# Shaping a nanobody against a phage protein

The target is the gene 61 protein of a Mycobacterium phage, or possibly one domain of that protein. The binder is a nanobody, a single antibody domain with three binding loops, CDR1 to CDR3.

Target sequence: MRRVLITGSRVWKDRTTVWDALADELHRSPYGLVVVHGGARGADDIADRWAWGMRQEGFNVTPELHRADWEWHGKKAGVLRNIEMVRAGADVCLAFPLGRSVGTRHCMREAQKAGIPVINFGDKP

Starting nanobody: QLQLVESGGGLVQAGGSMRLSCAASRNVPSFFMGWHRQAPGKQRELVAKIIFSFYKYADSVKGRFTISRDNTKNTVYLQMNSLKVEDTAVYYCAARMSFETERYWGQGTQVTVSS

Here is the predicted structure of the unmutated complex.
């Protein structure tokens, strides 16, 4: 199954951009799609709801959640979660940054270092 | 909010063809549009749907019915070929605007297939 890593702003609101990007990846994947995300608000939440909605419509789409542990790791939780998601592997990273989006851009850099293609649908650096 | 208007139903002999149309009051290109039908004494069932340019058909109509969309007219069509008496039903157009909303339904159009 094709693995798609989602990263993006917690204030991302444009659902259509996220939906269309994910649908394009499903079109490229005859055996189905795993949607890997960090469980945050915004882009992650939109992607998660899309994945469950497409499952309800009978498509082979599975969300894979990687929560940050803020209680145990504090300020480092987001960075550690991003590294974990990238190490779990993905065929492509779909990125939805707004403004600085420090966490999103960190995930994009980790994906690039791991050889995962990154497609940026949001603000440029 | 969203209004759906079906047209094209009527009487047809078995083996014949018919084309149904459904006009939406606004654009629904990235989401669900489809056709359901309800035969006398039966529950409403899915006939065909388009969601994000994916197409699905009920097994009973595969190879005979074709769903298509004209985004410039906000219209979805159902081409029905090789019609059978068992295809007799009220055909309803359906649409969704998000995964969290219920389907919008048209008023329905009667299709009657005579032997």

Residues are numbered sequentially along each chain, without an antibody numbering scheme. The site spans two helical stretches of the target, Arg15 to His27 and Arg49 to Glu57, and a loop carrying Gly58 and Phe59.

All structures and effects here come from computed predictions of the interface, with nothing measured. Each variant is built on and compared with the parent sequence, meaning the best design so far, which changes only when a variant outranks it.

## Aromatic contacts in CDR2 and CDR3

The CDR2 edit p.Phe54His brings a large predicted loss. In the parent sequence, Phe54 rests against the target's Leu26, His27, Met54 and Phe59; with histidine, no reliable binding arrangement emerges. The smaller, more polar ring is probably a poor match for this mostly oily patch.

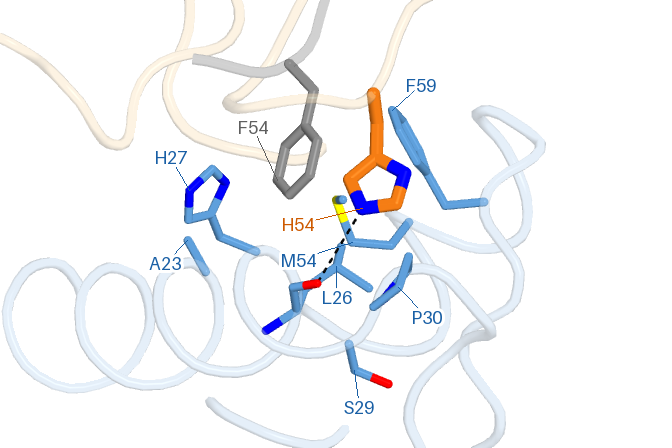
The p.Phe54His edit, with the old side chain in gray, the new one in orange, and target residues including Leu26, His27, Met54 and Phe59 in blue. Throughout, dashed lines are the polar contacts of just the one model drawn; the text counts only contacts that most of the models share.

With p.Ser30Phe in CDR1 and p.Phe99Asp in CDR3, the modelled interface deteriorates. Ser30's hydrogen bond to target Asp20 disappears, and Phe30 finds no lasting partner. Position 99 trades packing against target Trp50, Gly53 and Met54 for a salt bridge to target Arg15. The nanobody also shifts, drawing its Phe52 off target Ala23. Either edit could be responsible.

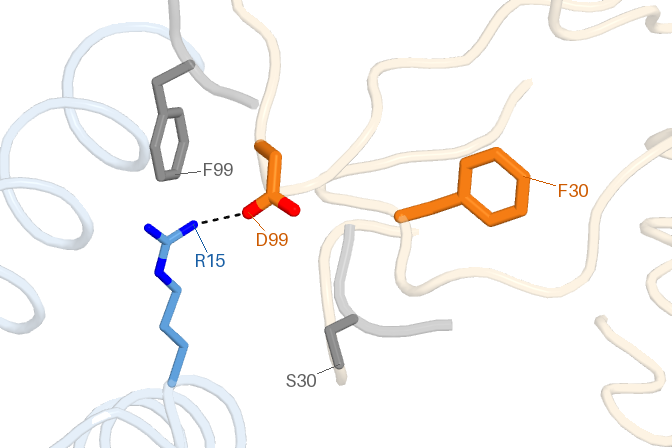
The p.Phe99Asp and p.Ser30Phe edits with target Arg15, the old binder superimposed on the new pose.

Combining p.Ser30Leu with the CDR3 edits p.Met97Glu and p.Phe99Gly is strongly disfavored by the calculation. Met97 only grazes target Trp19 beforehand, and the new complex is too uncertain to read. Replacing the Phe99 ring with glycine plausibly costs packing and loosens the loop, though the three effects cannot be separated.

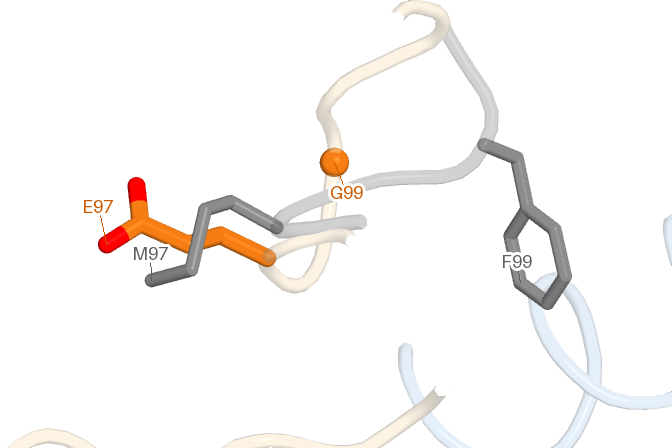
The p.Phe99Gly and p.Met97Glu edits, with the old binder overlaid on the new pose.

## Around the target's Glu57 and Arg49

A variant carrying p.Lys49Tyr and p.Ile51Trp in CDR2, plus p.Glu100Asp in CDR3, sharply decreases predicted affinity. In the parent sequence, Lys49 pairs with target Glu57, Ile51 nestles against target Met54, Glu57 and Phe59, and Glu100 pairs with target Arg49. The variant cannot be placed with confidence. Losing a positive charge while adding bulky rings may both weaken and crowd this area.

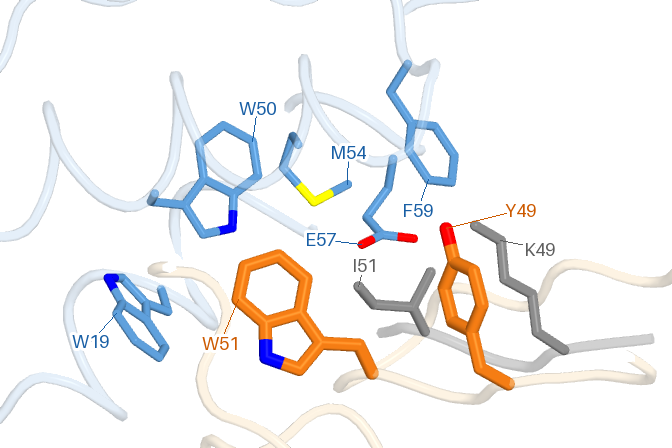
The p.Ile51Trp and p.Lys49Tyr edits beside target residues including Met54, Glu57 and Phe59.

On its own, p.Glu100Asp leaves predicted affinity about the same. The shorter acid still forms the salt bridge to target Arg49, and the nanobody's Ser98 gains a hydrogen bond to target Arg15. This tolerance points to the CDR2 edits as the likelier cause of the preceding loss.

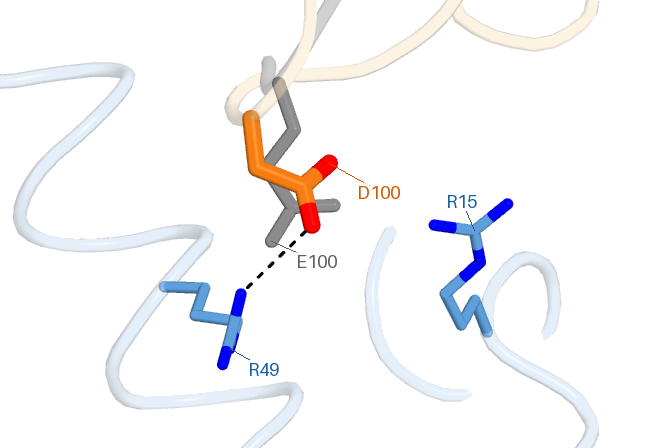
The p.Glu100Asp edit with target Arg15 and Arg49.

Pairing p.Ile51Val with p.Phe99Asp is roughly neutral in the calculation. Valine keeps the same target neighbors as isoleucine. Asp99 gives up the ring's packing but pairs with target Arg15 and lies against target Trp19, while the nanobody's Glu100 loses its salt bridge. The new contacts may simply offset the old.

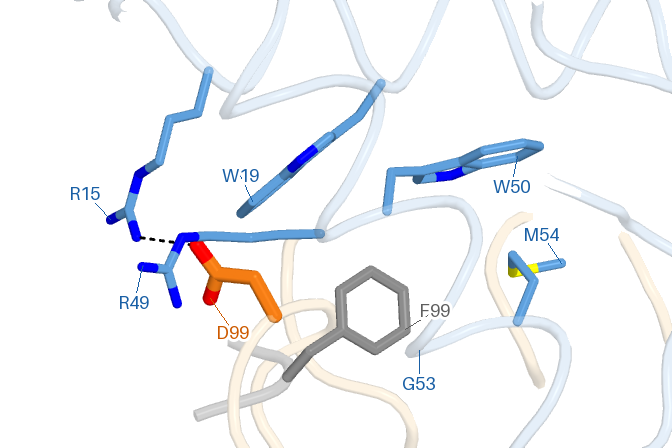
The p.Phe99Asp edit among target Arg15, Trp19, Arg49, Trp50, Gly53 and Met54.

## The surface near the target's Trp19

The edits p.Ser30Phe and, in CDR3, p.Ser98Ile together give a predicted loss. Ile98 packs against target Trp19, which serine only brushes, but Phe30 again forfeits the hydrogen bond to target Asp20 without a steady replacement. The nanobody moves, and its Phe52 leaves target Ala23. Similar movement in the earlier Phe30 variant suggests that this ring is awkward in the current parent sequence.

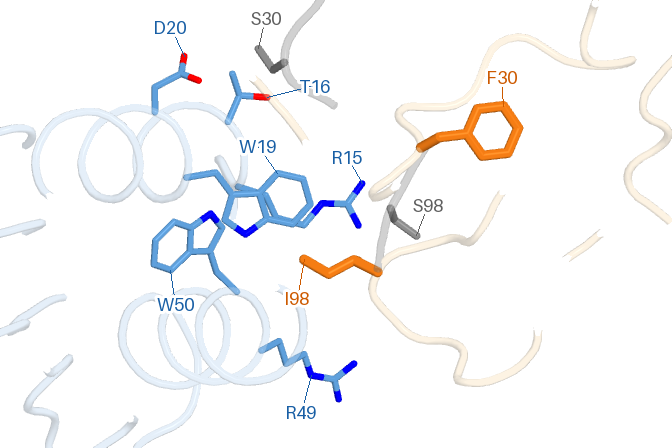
The p.Ser98Ile and p.Ser30Phe edits with target residues including Arg15, Thr16, Trp19 and Asp20.

In CDR2, p.Phe52Met makes little difference to predicted affinity. Phe52 touches target Trp19, Ala23, Trp50 and Met54, whereas methionine retains only Trp19. Gains elsewhere, including a hydrogen bond from the nanobody's Ser53 to target His27, may compensate.

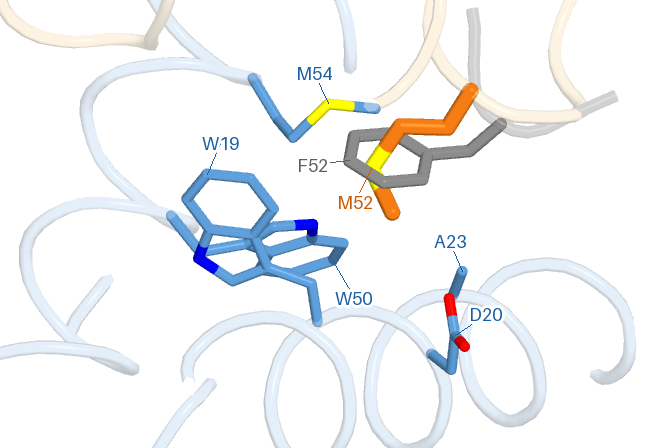
The p.Phe52Met edit with target Trp19, Asp20, Ala23, Trp50 and Met54.

For p.Met97Trp, the calculation shows no clear preference. Methionine is barely in reach of target Trp19, and tryptophan makes no consistent contact, so the extra bulk seems to go unused.

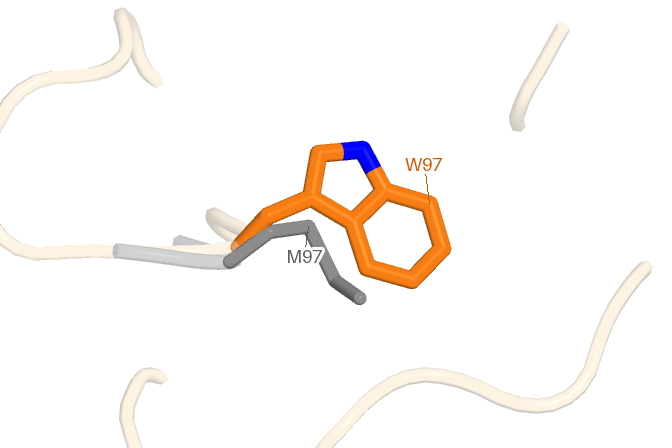
The p.Met97Trp edit, with no target residue near enough to be drawn.

When p.Phe52Val accompanies p.Ser98Met, the modelled interface deteriorates markedly. Met98 reaches target Trp19 and Trp50, but Val52 loses the ring's broad packing and merely skims target Asp20. The nanobody shifts, and its Phe99 comes away from target Trp50 and Gly53. Valine may be too short here, although this pair does not isolate it.

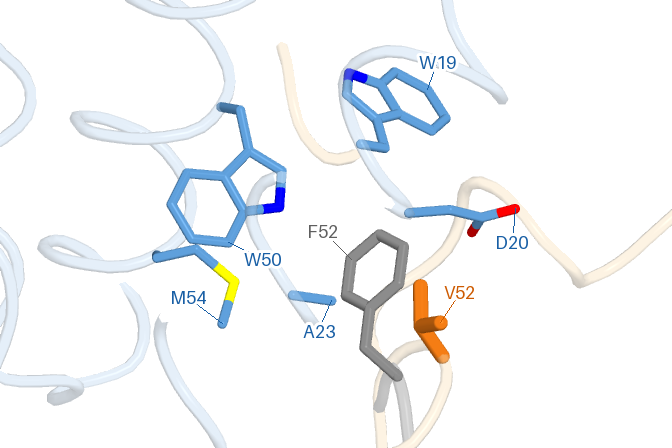
The p.Phe52Val edit beside target Trp19, Asp20, Ala23, Trp50 and Met54.

## CDR2 and CDR3 across the helices

The CDR2 edit p.Ser53Lys increases predicted affinity. Serine hardly meets target His27, while lysine lies against it and forms a salt bridge with target Asp24. A long side chain with a positive tip appears well suited to reaching this acid. The nanobody's Phe54 also gains contact with target Ala23, although the backbone of its Phe52 loses a hydrogen bond to target His27. This variant becomes the parent sequence.

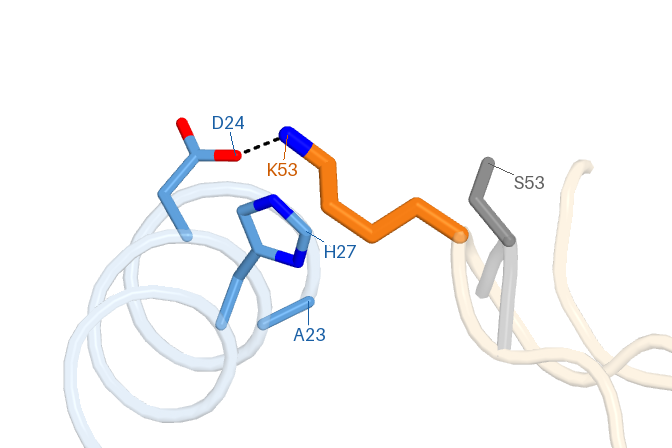
The p.Ser53Lys edit with target Ala23, Asp24 and His27.

Together, p.Phe52Tyr, p.Ser98Ile and p.Phe99Asp yield a predicted gain. Ile98 now covers target Trp19, Trp50, Gly53 and Met54, the surface previously occupied by Phe99. Asp99 forms a salt bridge with target Arg15 and a backbone hydrogen bond with target Arg49. Meanwhile, packing at position 52 narrows to target Ala23, and Lys53 loses its contacts with target Asp24 and His27.

CDR3 seems to divide the work, with isoleucine covering the nonpolar patch and aspartate meeting the charge beside it. No single edit can take the credit, and all three enter the parent sequence.

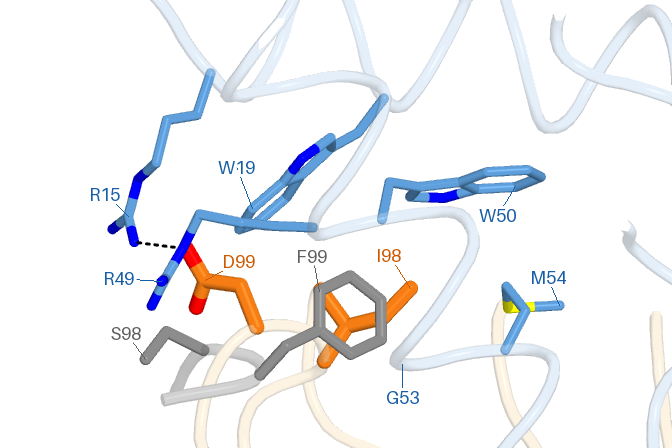
The p.Phe99Asp and p.Ser98Ile edits with target Arg15, Trp19, Arg49, Trp50, Gly53 and Met54.

With p.Tyr52Val and p.Met97Tyr, predicted affinity decreases steeply. Val52 still touches target Ala23, but Tyr97 loses methionine's packing against target Trp19. The nanobody's Phe32 and Ile51 also part from target Gly53 and Phe59, respectively. Lys53 regains its contacts, apparently without making up the difference.

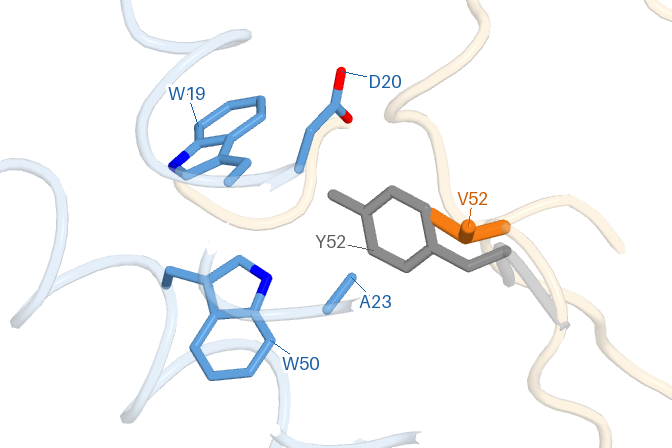
The p.Tyr52Val edit with target Trp19, Asp20, Ala23 and Trp50.

The CDR2 pair p.Tyr52Ile and p.Tyr55Val is heavily disfavored by the calculation. Ile52 scarcely reaches target Ala23, and position 55 loses its faint contact with target Phe59. These modest changes do not fully explain so large an effect. Isoleucine, like valine, branches next to the backbone, a shape that may fit position 52 badly.

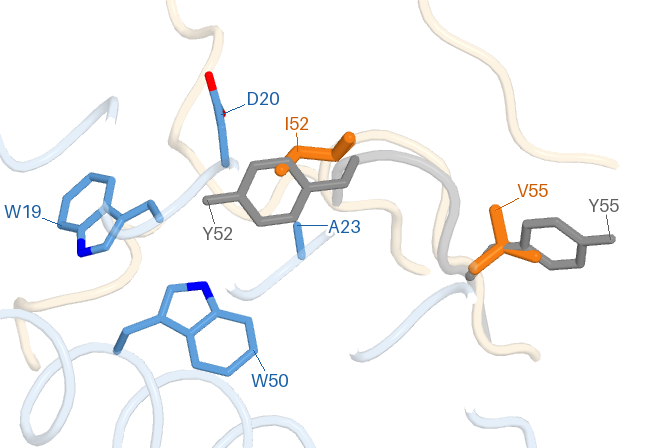
The p.Tyr52Ile and p.Tyr55Val edits with target Trp19, Asp20, Ala23 and Trp50.

## Beside the target's Thr16 and Glu57

With p.Ser30Phe and the CDR3 edit p.Arg96Ile, the modelled interface improves slightly. In this parent sequence, Ser30 leans on target Trp19 and no longer bonds to target Asp20; Phe30 extends that packing to target Thr16. Ile96 gives up arginine's salt bridge to target Glu57 and hydrogen bond to target Gly53, though the nanobody's Lys49 and Arg103 still pair with that glutamate. The added packing may just outweigh those losses, but neither edit is tested alone. Both are kept.

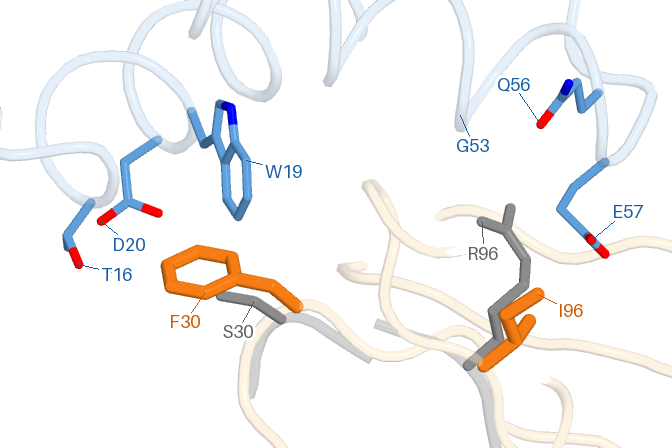
The p.Ser30Phe and p.Arg96Ile edits with target residues including Thr16, Trp19, Gly53 and Glu57.

## The whole interface

The best design overall carries p.Ser30Phe, p.Phe52Tyr, p.Ser53Lys, p.Arg96Ile, p.Ser98Ile and p.Phe99Asp. It shows a large predicted gain over the start, and its interface is modelled with confidence.

Its sequence: QLQLVESGGGLVQAGGSMRLSCAASRNVPFFFMGWHRQAPGKQRELVAKIIYKFYKYADSVKGRFTISRDNTKNTVYLQMNSLKVEDTAVYYCAAIMIDETERYWGQGTQVTVSS

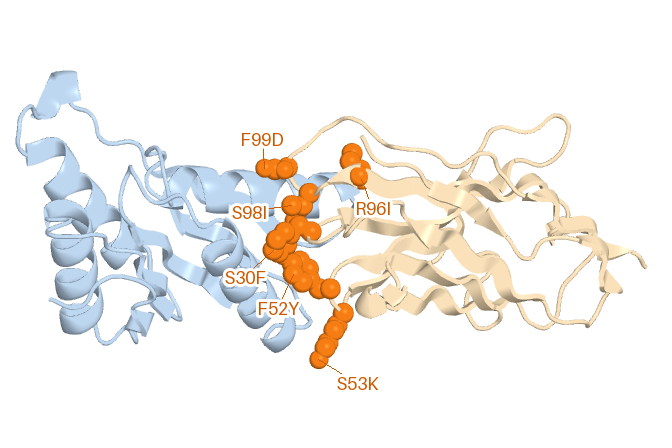
The complete complex, with the target in pale blue, the nanobody in pale orange, and side chains that differ from the start as orange spheres.

The predictions favor a nonpolar center flanked by complementary charges. The nanobody's Phe32, Ile51 and Ile98 surround target Met54, with Ile98 also reaching target Trp19 and Trp50, while its Phe54 covers target Leu26, His27 and Phe59. At the edges, Asp99 meets target Arg15, Lys49 and Arg103 meet target Glu57, and Lys56 bonds to the backbone of target Gly58.

Other preferences depend on context. Lys53 is favored as a single edit, yet its salt bridge is absent from the best design. Phe30, Ile98 and Asp99 each appear in both favored and disfavored variants, so they are best judged alongside their neighbors.

The calculations support keeping phenylalanine over histidine at binder position 54, a compact aliphatic residue at 51, and an aromatic ring or flexible methionine at 52. With less certainty, because the edits come in groups, they argue against valine or isoleucine at 52, glycine at 99, and bulky rings at 49 and 51 together.